# Side-chain changes in a minibinder for a DeoR/GlpR transcriptional regulator

The surface that the binder covers on this DeoR/GlpR transcriptional regulator from Bacillota comprises a strand, the phenylalanine-rich stretch beyond it, and a neighbouring helix bearing basic side chains. The 66-residue binder meets it with one helix and a three-stranded sheet.

Target sequence: MQPSDRISIIKNTLYSEKKVTIAEMAAKLNVTYPTIRKDFHQILLSDNSIKKIHGGLCVESEEDSLDLYSKRLVKHEKEKEQIAAKALSYITEKCTVLLDSSSTTFVLAKAMVKLDFRFTVITNGISTARLLSKNDKITVIVLPGILHNNSNTIIDEFNFNFSNKFNLDIFIFSATGLTLNGGFSEYNLQEVSHKANNIQKAKKSIALIDSSKFGQSSSANFASLDDVDILITDNKISPETKSIYSRRIEIL

Starting binder sequence: GEEEIIELAKRLNAEYLRRYAERLRSRGIEVLAIEIEEDERGIEFELTYVEDGEEQVVYAYITRPR

Predicted complex (target, then binder):
């Protein structure tokens, strides 16, 4: 059986049954687990609607129409596109860039995947990694960790600090809240630690914050305005707010 | 260049999986598999274990530019 025929059978089963597992397909097709894993990887890269789950793949159904990450993707979409357009020029040939797992940096990745030069992206965002893997000039490194069902974020529960071992040219990230005095904040404490550490290590740090996040705070602050080099926001920010923040940080 | 970055990432991902497995075993959790698959498209890393009756996967991968 040719690999393309095998992949077609796996895809047909996946779309029909909404879910496939490595064990099911290895048994059905009488091939090894490594063979099926390779096929799953190719399928996963070929279609953004397909999600990795423990031991398998699934597709969106009416019961799974939107998860939390998918809801964030559609929220403030035009604002995120404006931010991405401003941020894109910071990606240069042969740079090593770290992206967080946020929906805002995913929208930037949609523009980055069209770039026609070589560079490296390190990320803990599985959807971001899948998207960027479509461009064969981009080296994509997914940070190791646990991927829970219905999550886009890979979590390093043991604080290995993998990204510290690389010479990062740029760290580009978002936040769930930003205030003048508190700075950038997040809900998840493991994300707080990850972002705080990488802001200190990267040669340049860039925050992508849509205007709706100004004045919002979350569970824990991970950086002050003084810790971050550039803040990029959308065109809905009031001139008054932009003026106040520009005293503390370069804001675009 | 990119080749050196990829080689560093390979070593670090393998080290991560090994250390993760050691911590699981010290907690009495059985590691079902540790698998590293390399081909012309990239390198996939998987560690599989069971916790609270559910299979868990520690995952990483590296793509190769072409």
């Amino acid at each position: 059986m040719q690999p393309s025929d095998r992949i077609s059978i796996i895809k047909n089963t996946l779309y029909s049954e909404k879910k496939v597992t490595i064990a099911e397909m290895a048994a059905k097709l009488n091939v090894t687990y490594p063979t099926i894993r390779k096929d799953f990887h190719q399928i996963l890269l070929s279609d953004n609607s397909i999600k990795k789950i423990h031991g398998g793949l699934c597709v969106e159904s009416e019961e799974d129409s939107l998860d939390l990450y998918s809801k964030r993707l559609v929220k403030h979409e035009k604002e995120k596109e404006q931010i991405a357009a401003k941020a894109l020029s910071y990606i240069t040939e042969k740079c090593t860039v770290l992206l967080d797992s946020s929906s805002t940096t995913f929208v930037l990745a949609k523009a980055m995947v069209k770039l026609d030069f070589r560079f490296t992206v390190i990320t803990n965002g599985i959807s971001t990694a899948r998207l960027l893997s479509k461009n064969d000039k981009i080296t994509v490194i997914v940070l190791p960790g646990i991927l829970h069902n219905n999550s886009n974020t890979i979590i390093d529960e043991f604080n290995f600090n993998f990204s510290n071992k690389f010479n990062l040219d740029i760290f580009i990230f978002s936040a769930t809240g930003l205030t003048l005095n508190g700075g950038f904040s997040e809900y998840n404490l493991q994300e707080v630690s990850h972002k705080a550490n990488n802001i200190q290590k990267a040669k340049k740090s860039i925050a992508l914050i849509d205007s709706s996040k100004f004045g919002q705070s979350s569970s824990a602050n991970f950086a002050s305005l003084d810790d971050v080099d550039i803040l990029i926001t959308d065109n809905k920010i009031s001139p008054e707010t932009k003026s106040i923040y520009s005293r503390r940080i370069e804001i675009l | 260049g990119e080749e050196e970055i990829i080689e560093l990432a390979k070593r670090l991902n393998a080290e991560y999986l090994r250390r993760y497995a050691e911590r699981l075993r010290s907690r009495g959790i059985e590691v079902l598999a540790i698998e590293i698959e390399e081909d012309e498209r990239g390198i996939e890393f998987e560690l599989t274990y069971v916790e609270d009756g559910e299979e868990q996967v520690v995952y990483a991968y590296i793509t190769r530019p072409r």

All structures and changes in binding described here are computational predictions, not observations. Each trial mutates the parent sequence, meaning the best binder so far, and is compared with it.

## 1. I5H

I5, in the binder's helix, rests against target F166. The I5H variant is predicted to be less able to bind the target, and is set aside. Histidine still reaches F166, adds contact with target T96 and hydrogen-bonds to T120. These gains apparently do not repay the loss of an aliphatic partner for the phenylalanine ring.

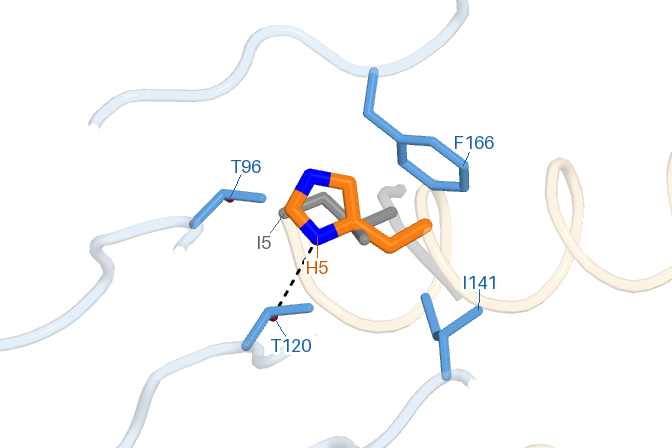
Mutation I5H near target T96, T120, I141 and F166, with the old side chain gray, the new one orange and target residues blue. Only one of the repeated predictions is pictured each time, with dashes for its possible hydrogen bonds; the text counts only contacts that most of the models share.

## 2. L8I and I62V

Helix residue L8 also touches target F166, while I62, in the binder's third strand, lies against target I141. The predicted verdict on L8I with I62V is poorer binding, so neither is kept. I8 retains F166, but the shorter V62 only grazes V140 and I141. Looser hydrophobic packing is a plausible cause, although the mutations cannot be separated.

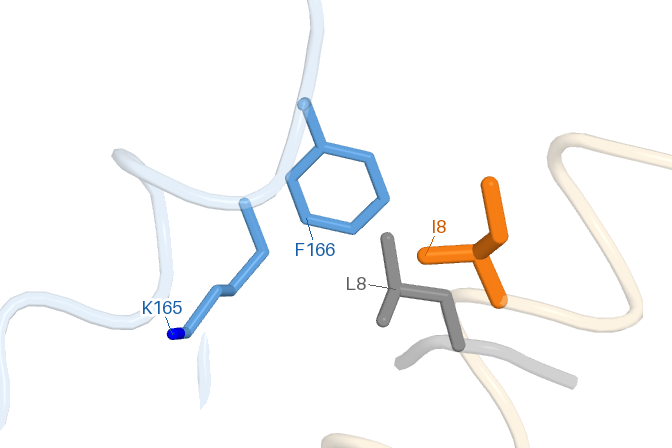
L8I beside target K165 and F166.

## 3. E37M and R66H

E37, in the binder's first strand, only brushes target P34; terminal R66 lies against target D136 and shares a backbone hydrogen bond with it. Introduced together, E37M and R66H have little computed effect on binding, and the parent sequence stands. M37 finds no stable partner, while H66 preserves the D136 contacts, as suits an interaction made partly through the main chain.

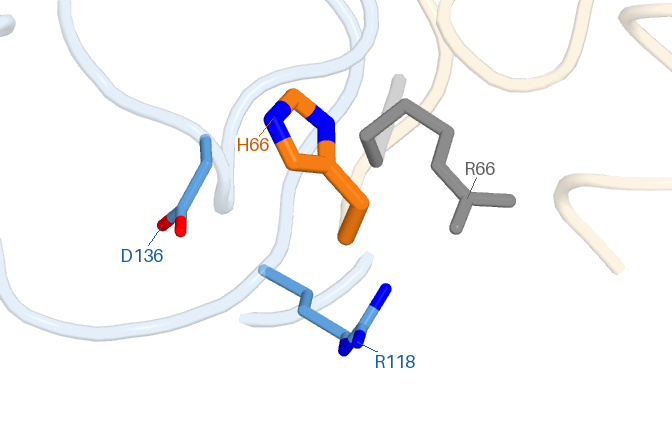
R66H with target R118 and D136.

## 4. E37S and R66W

The same binder residues, near target P34 and D136 respectively, now become serine and tryptophan. Modelled engagement of the target wanes, and the pair is dropped. S37 hydrogen-bonds to target K38, but W66 loses the backbone bond and scarcely reaches D136. The bulky indole may displace the binder's terminus.

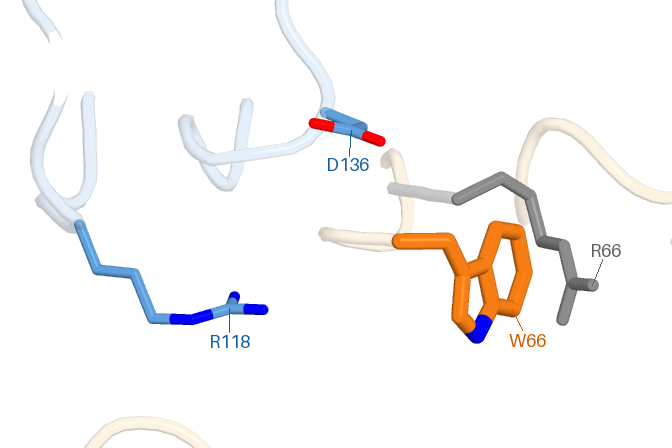
R66W with target R118 and D136.

## 5. Y16W and E44P

Binder Y16 projects from the helix onto target P144, G145, D156 and F160, hydrogen-bonding to D156. E44, in the second strand, has no persistent target contact. In the presence of Y16W and E44P, predicted binding is greatly diminished, and both are discarded.

W16 keeps the tyrosine's contacts and adds F162, yet binder Y49, V58 and Y61 each lose packing against the target. Proline lacks the amide hydrogen used in strand pairing and may distort the sheet, or the larger ring may crowd the interface.

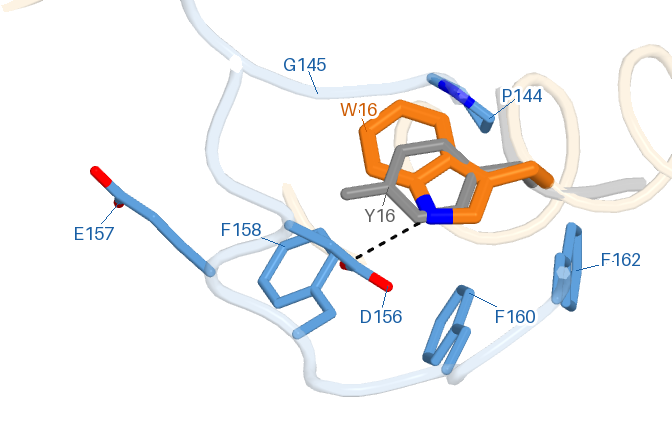
Y16W among target P144, G145, D156, F160 and F162.

## 6. E2Q

The binder is changed by E2Q at the start of its helix, where the glutamate forms a salt bridge with target R118. What follows is a predicted enhancement of binding, and this variant becomes the parent sequence.

Q2 leaves R118 to lie against target T139 and hydrogen-bond to it. Elsewhere, binder Y59 gains contact with target V142 and binder T63 with S133, while Y49 and Y61 lose some packing. An exposed salt bridge is often worth little, and the neutral amide may seat the helix better.

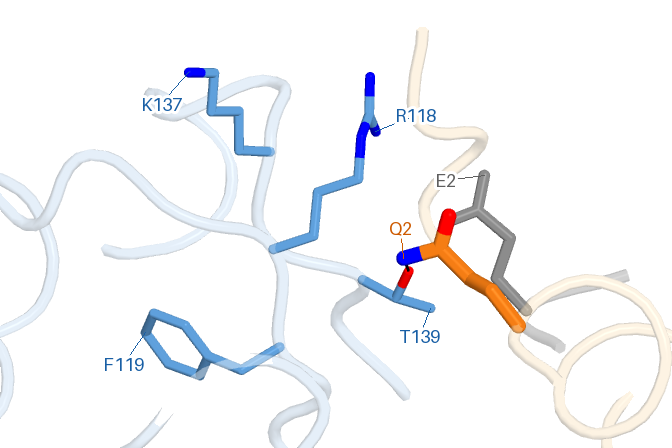
E2Q near target R118, F119, K137 and T139.

## 7. L12R and P65A

Helix residue L12 nestles against target F162, K165 and F166, whereas P65, in the binder's tail, skims target R118, D136 and T139. With L12R and P65A, the binder is expected to be much less able to bind the target, and neither is retained.

The binder shifts position. R12 leaves the phenylalanines for target N159, A65 has no lasting contact, and binder I5 loses F166. Placing a charge in a hydrophobic patch, next to a lysine, is the likelier cause, though losing proline's rigidity could contribute.

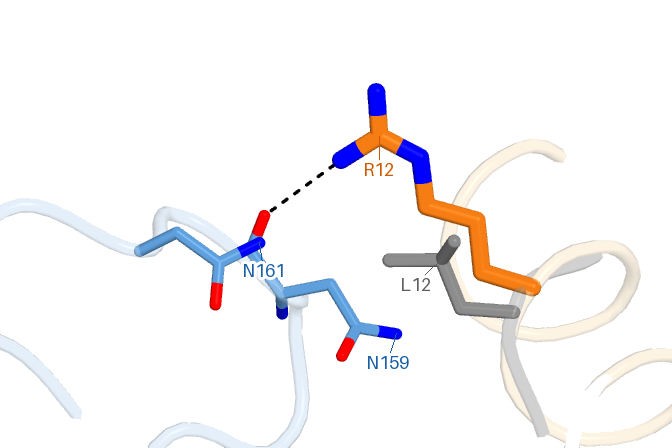
L12R near target N159 and N161, with the old binder superimposed on the new pose.

## 8. Q2V and A9M

Binder Q2 hydrogen-bonds to target T139, and helix residue A9 fits against target I141 and F166. The computed verdict on Q2V with A9M is much weaker binding, so the parent sequence is unchanged.

Again the binder moves. V2 has no regular partner, M9 keeps only I141, and binder I5, I6 and L8 lose their hold on F166 or T139. Methionine may wedge the helix away where alanine allowed a close approach, but the lost hydrogen bond may also matter.

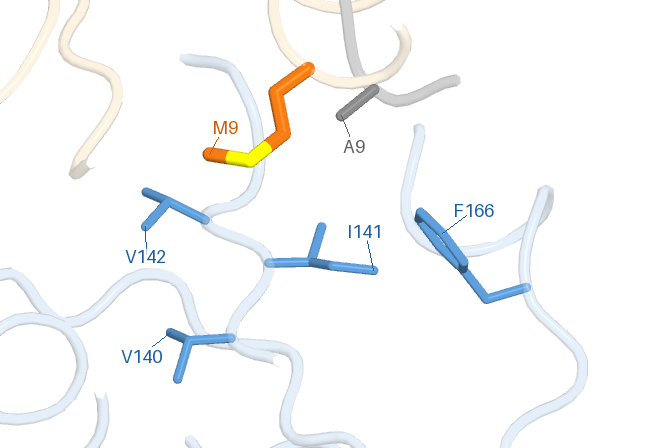
A9M against target V140, I141, V142 and F166.

## 9. R23Y

R23, late in the binder's helix, lies on target F158. Introducing R23Y impairs predicted binding, and arginine stays. Y23 still touches F158, but neighbouring binder Y20 loses the hydrogen bond to target E157 that it makes in the parent sequence. Flexible, positively charged arginine may suit a ring beside an acidic residue better than tyrosine does.

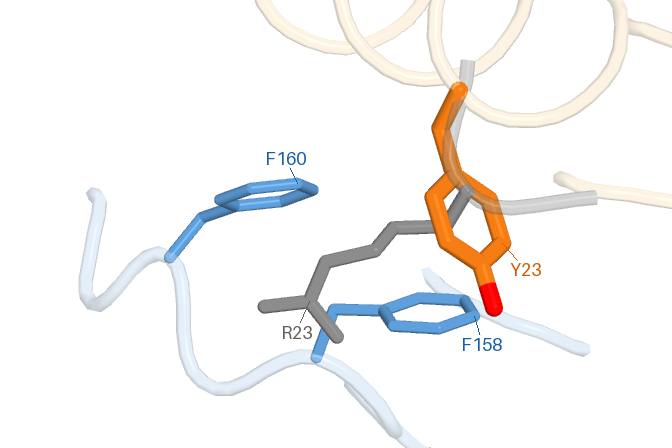
R23Y with target F158 and F160.

## 10. L8W and E15I

Along the binder's helix, L8 contacts target F166 and E15 contacts target F162. Engagement by the L8W, E15I variant is predicted to weaken, and it is not carried forward. Both contacts survive, and W8 even adds packing and a hydrogen bond to the backbone of target K165. Apart from binder Y59 losing target V142, the contacts offer little explanation.

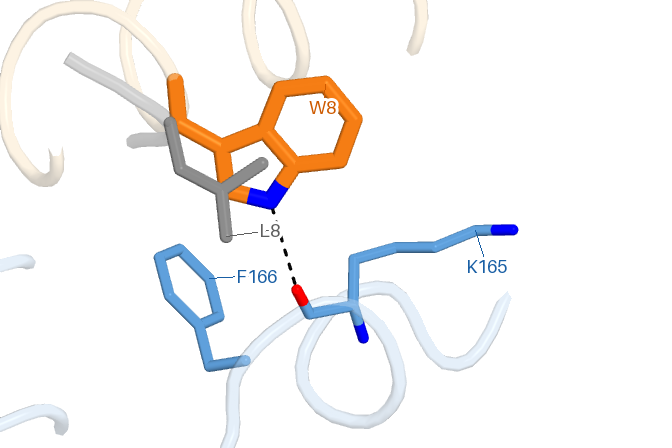
L8W beside target K165 and F166.

## 11. E15K

Binder E15, which lies against target F162, is now replaced on its own. With E15K present, binding appears sharply diminished in the model, and glutamate is retained. K15 makes no sustained target contact, and binder T63 loses a hydrogen bond to the backbone of target I138. Charge reversal near binder R19 might disturb the helix face, although the size of the effect is not readily explained.

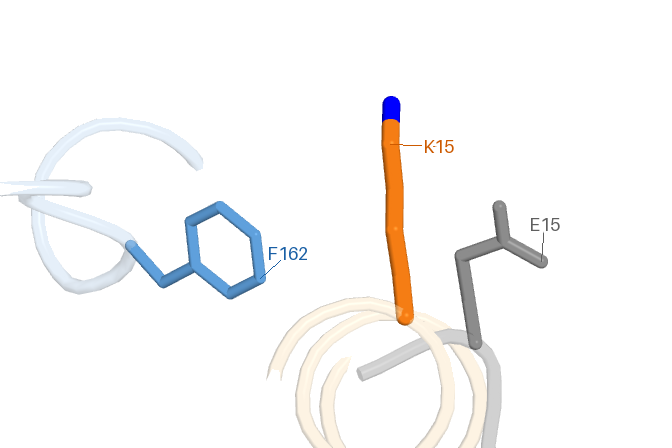
E15K near target F162.

## 12. L8I and Y59N

The binder is changed by L8I, at the contact with target F166, and by Y59N in the third strand. Y59 packs against target I126 and V142, and its backbone pairs with G145. A severe predicted impairment follows, and both mutations are dropped.

No reliable bound arrangement emerges, so new contacts cannot be described. L8I was compatible with a defined complex in trial 2, which casts suspicion on Y59N: small, polar asparagine could not cover the hydrophobic surface as tyrosine does.

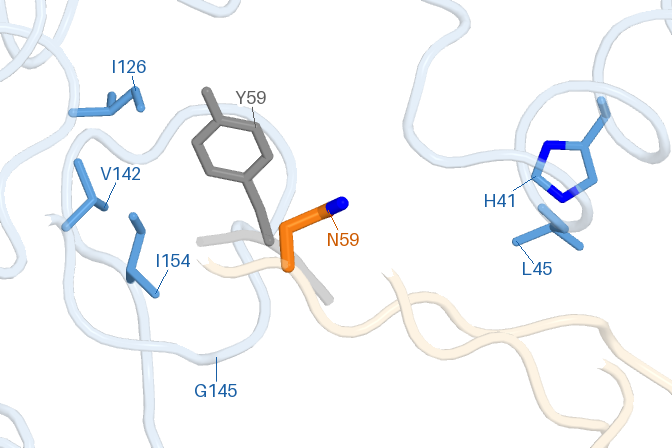
Y59N with target I126, V142, G145 and nearby residues.

## 13. Y20F and Y61A

Binder Y20 hydrogen-bonds to target E157 and touches F158. Y61, in the third strand, packs against target V142 and pairs with its backbone. The Y20F, Y61A variant is predicted to be better able to bind the target, and becomes the parent sequence.

F20 gives up the hydrogen bond but lies against both I146 and F158. A61 keeps the V142 contacts, so they need no large ring. Nearby, binder T63 trades side-chain contacts with target I138 and V140 for a hydrogen bond to S133. Either added hydrophobic packing or relief of crowding could account for the gain.

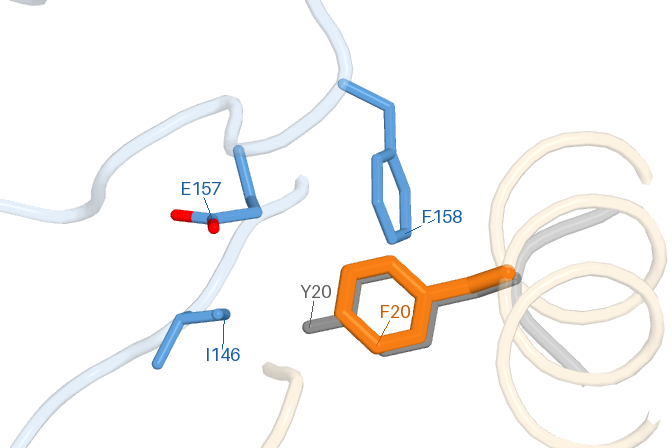
Y20F with target I146, E157 and F158.

## 14. I6Q

I6, in the binder's helix, leans on target T139. The modelled verdict on I6Q is far poorer binding, and isoleucine stays. Q6 still touches T139, while binder Q2 gains a bond to the backbone of target F119 and binder T63 exchanges its S133 bond for contacts with V140. These changes hardly explain so large a loss; glutamine may pack poorly in a partly buried site.

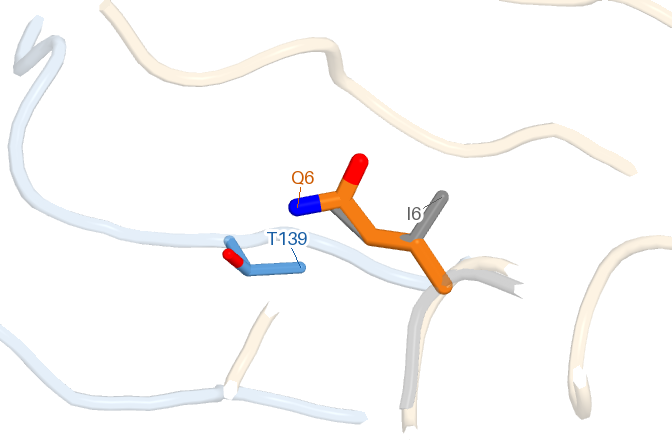
I6Q beside target T139, with the old binder superimposed on the new pose.

## 15. F20Y and T63V

Binder F20 touches target I146 and F158. T63, in the third strand, hydrogen-bonds to target S133 and pairs with the backbone of V140. Introduced together, F20Y and T63V improve predicted binding, giving a new parent sequence.

The restored Y20 regains its bond to E157 and releases I146, which binder Q56 now touches. V63 keeps the backbone pairing and packs against both S133 and V140. Valine resembles threonine in shape and may suit this site by being wholly nonpolar. Neither mutation is isolated, but the result shows that F20 is dispensable.

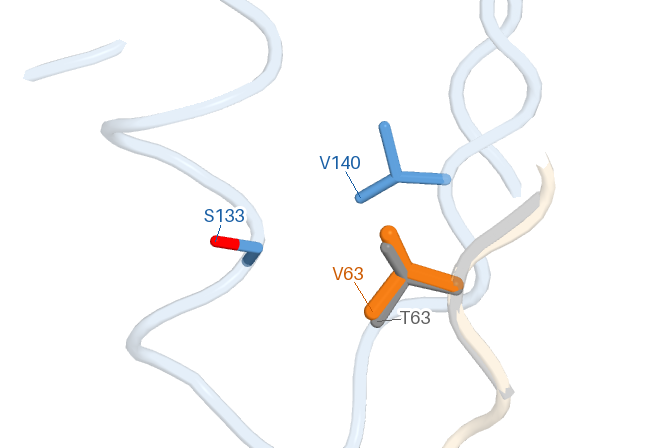
T63V against target S133 and V140, with the old binder superimposed on the new pose.

## 16. E37S

Binder E37 now only grazes target K38. Computed engagement by the E37S variant persists essentially unchanged, so the parent sequence is kept. S37 has no stable target contact, as befits a peripheral position. This suggests that R66W caused the decline in trial 4, although the background differs.

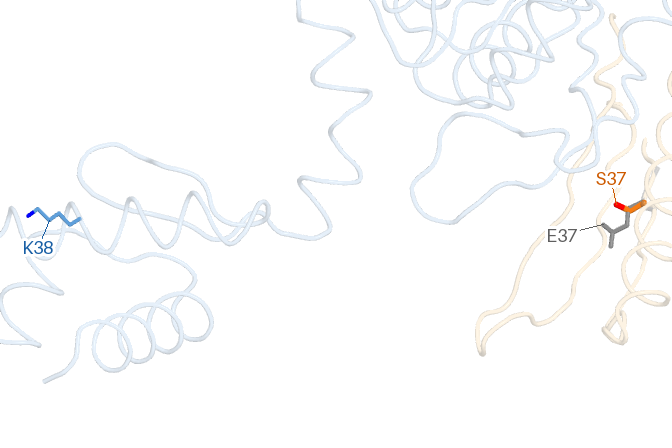
E37S near target K38.

## What the target asks of a binder

The best design comes from trial 15 and differs from the start by E2Q, Y61A and T63V. It is predicted to bind far better than the starting binder, with a confidently modelled interface.

Final binder sequence: GQEEIIELAKRLNAEYLRRYAERLRSRGIEVLAIEIEEDERGIEFELTYVEDGEEQVVYAAIVRPR

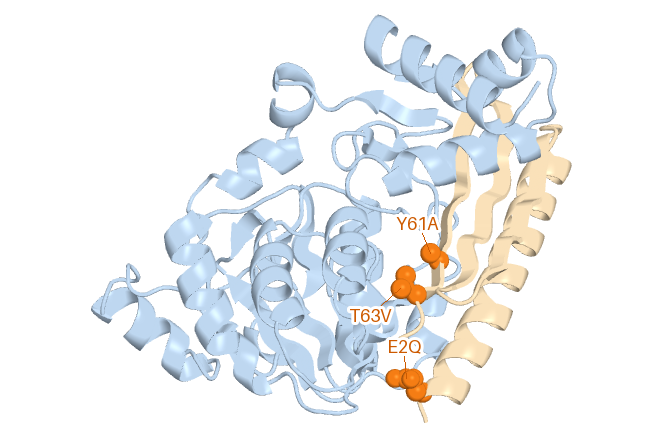
The final complex, with the target pale blue, the binder pale orange and side chains that differ from the start as orange spheres.

The predictions favor a helix that presents aliphatic side chains to the target's phenylalanine patch: binder I5, L8 and L12 around F166, with a small A9 against I141 and F166. Beside target T139, they favor glutamine at binder position 2 and isoleucine at 6. Further along, the preferred helix retains E15, Y16, Y20 and R23 over target D156 to F162, with the tyrosines hydrogen-bonding to the acidic residues.

The binder's third strand supplies backbone pairing with target V140, V142, G145 and L147. Here the predictions favor an aromatic residue at 59 and, in combination, alanine at 61 and valine at 63. Position 37 appears tolerant, and 66 accepts histidine as well as arginine.

The predictions disfavor polar replacements at binder positions 5 and 6, lysine at 15 and tyrosine at 23. Less certainly, since these come from paired mutations, they argue against charge at 12, bulk at 9 or 66, a small polar residue at 59 and proline in the second strand. Extra contacts alone do not ensure better predicted binding.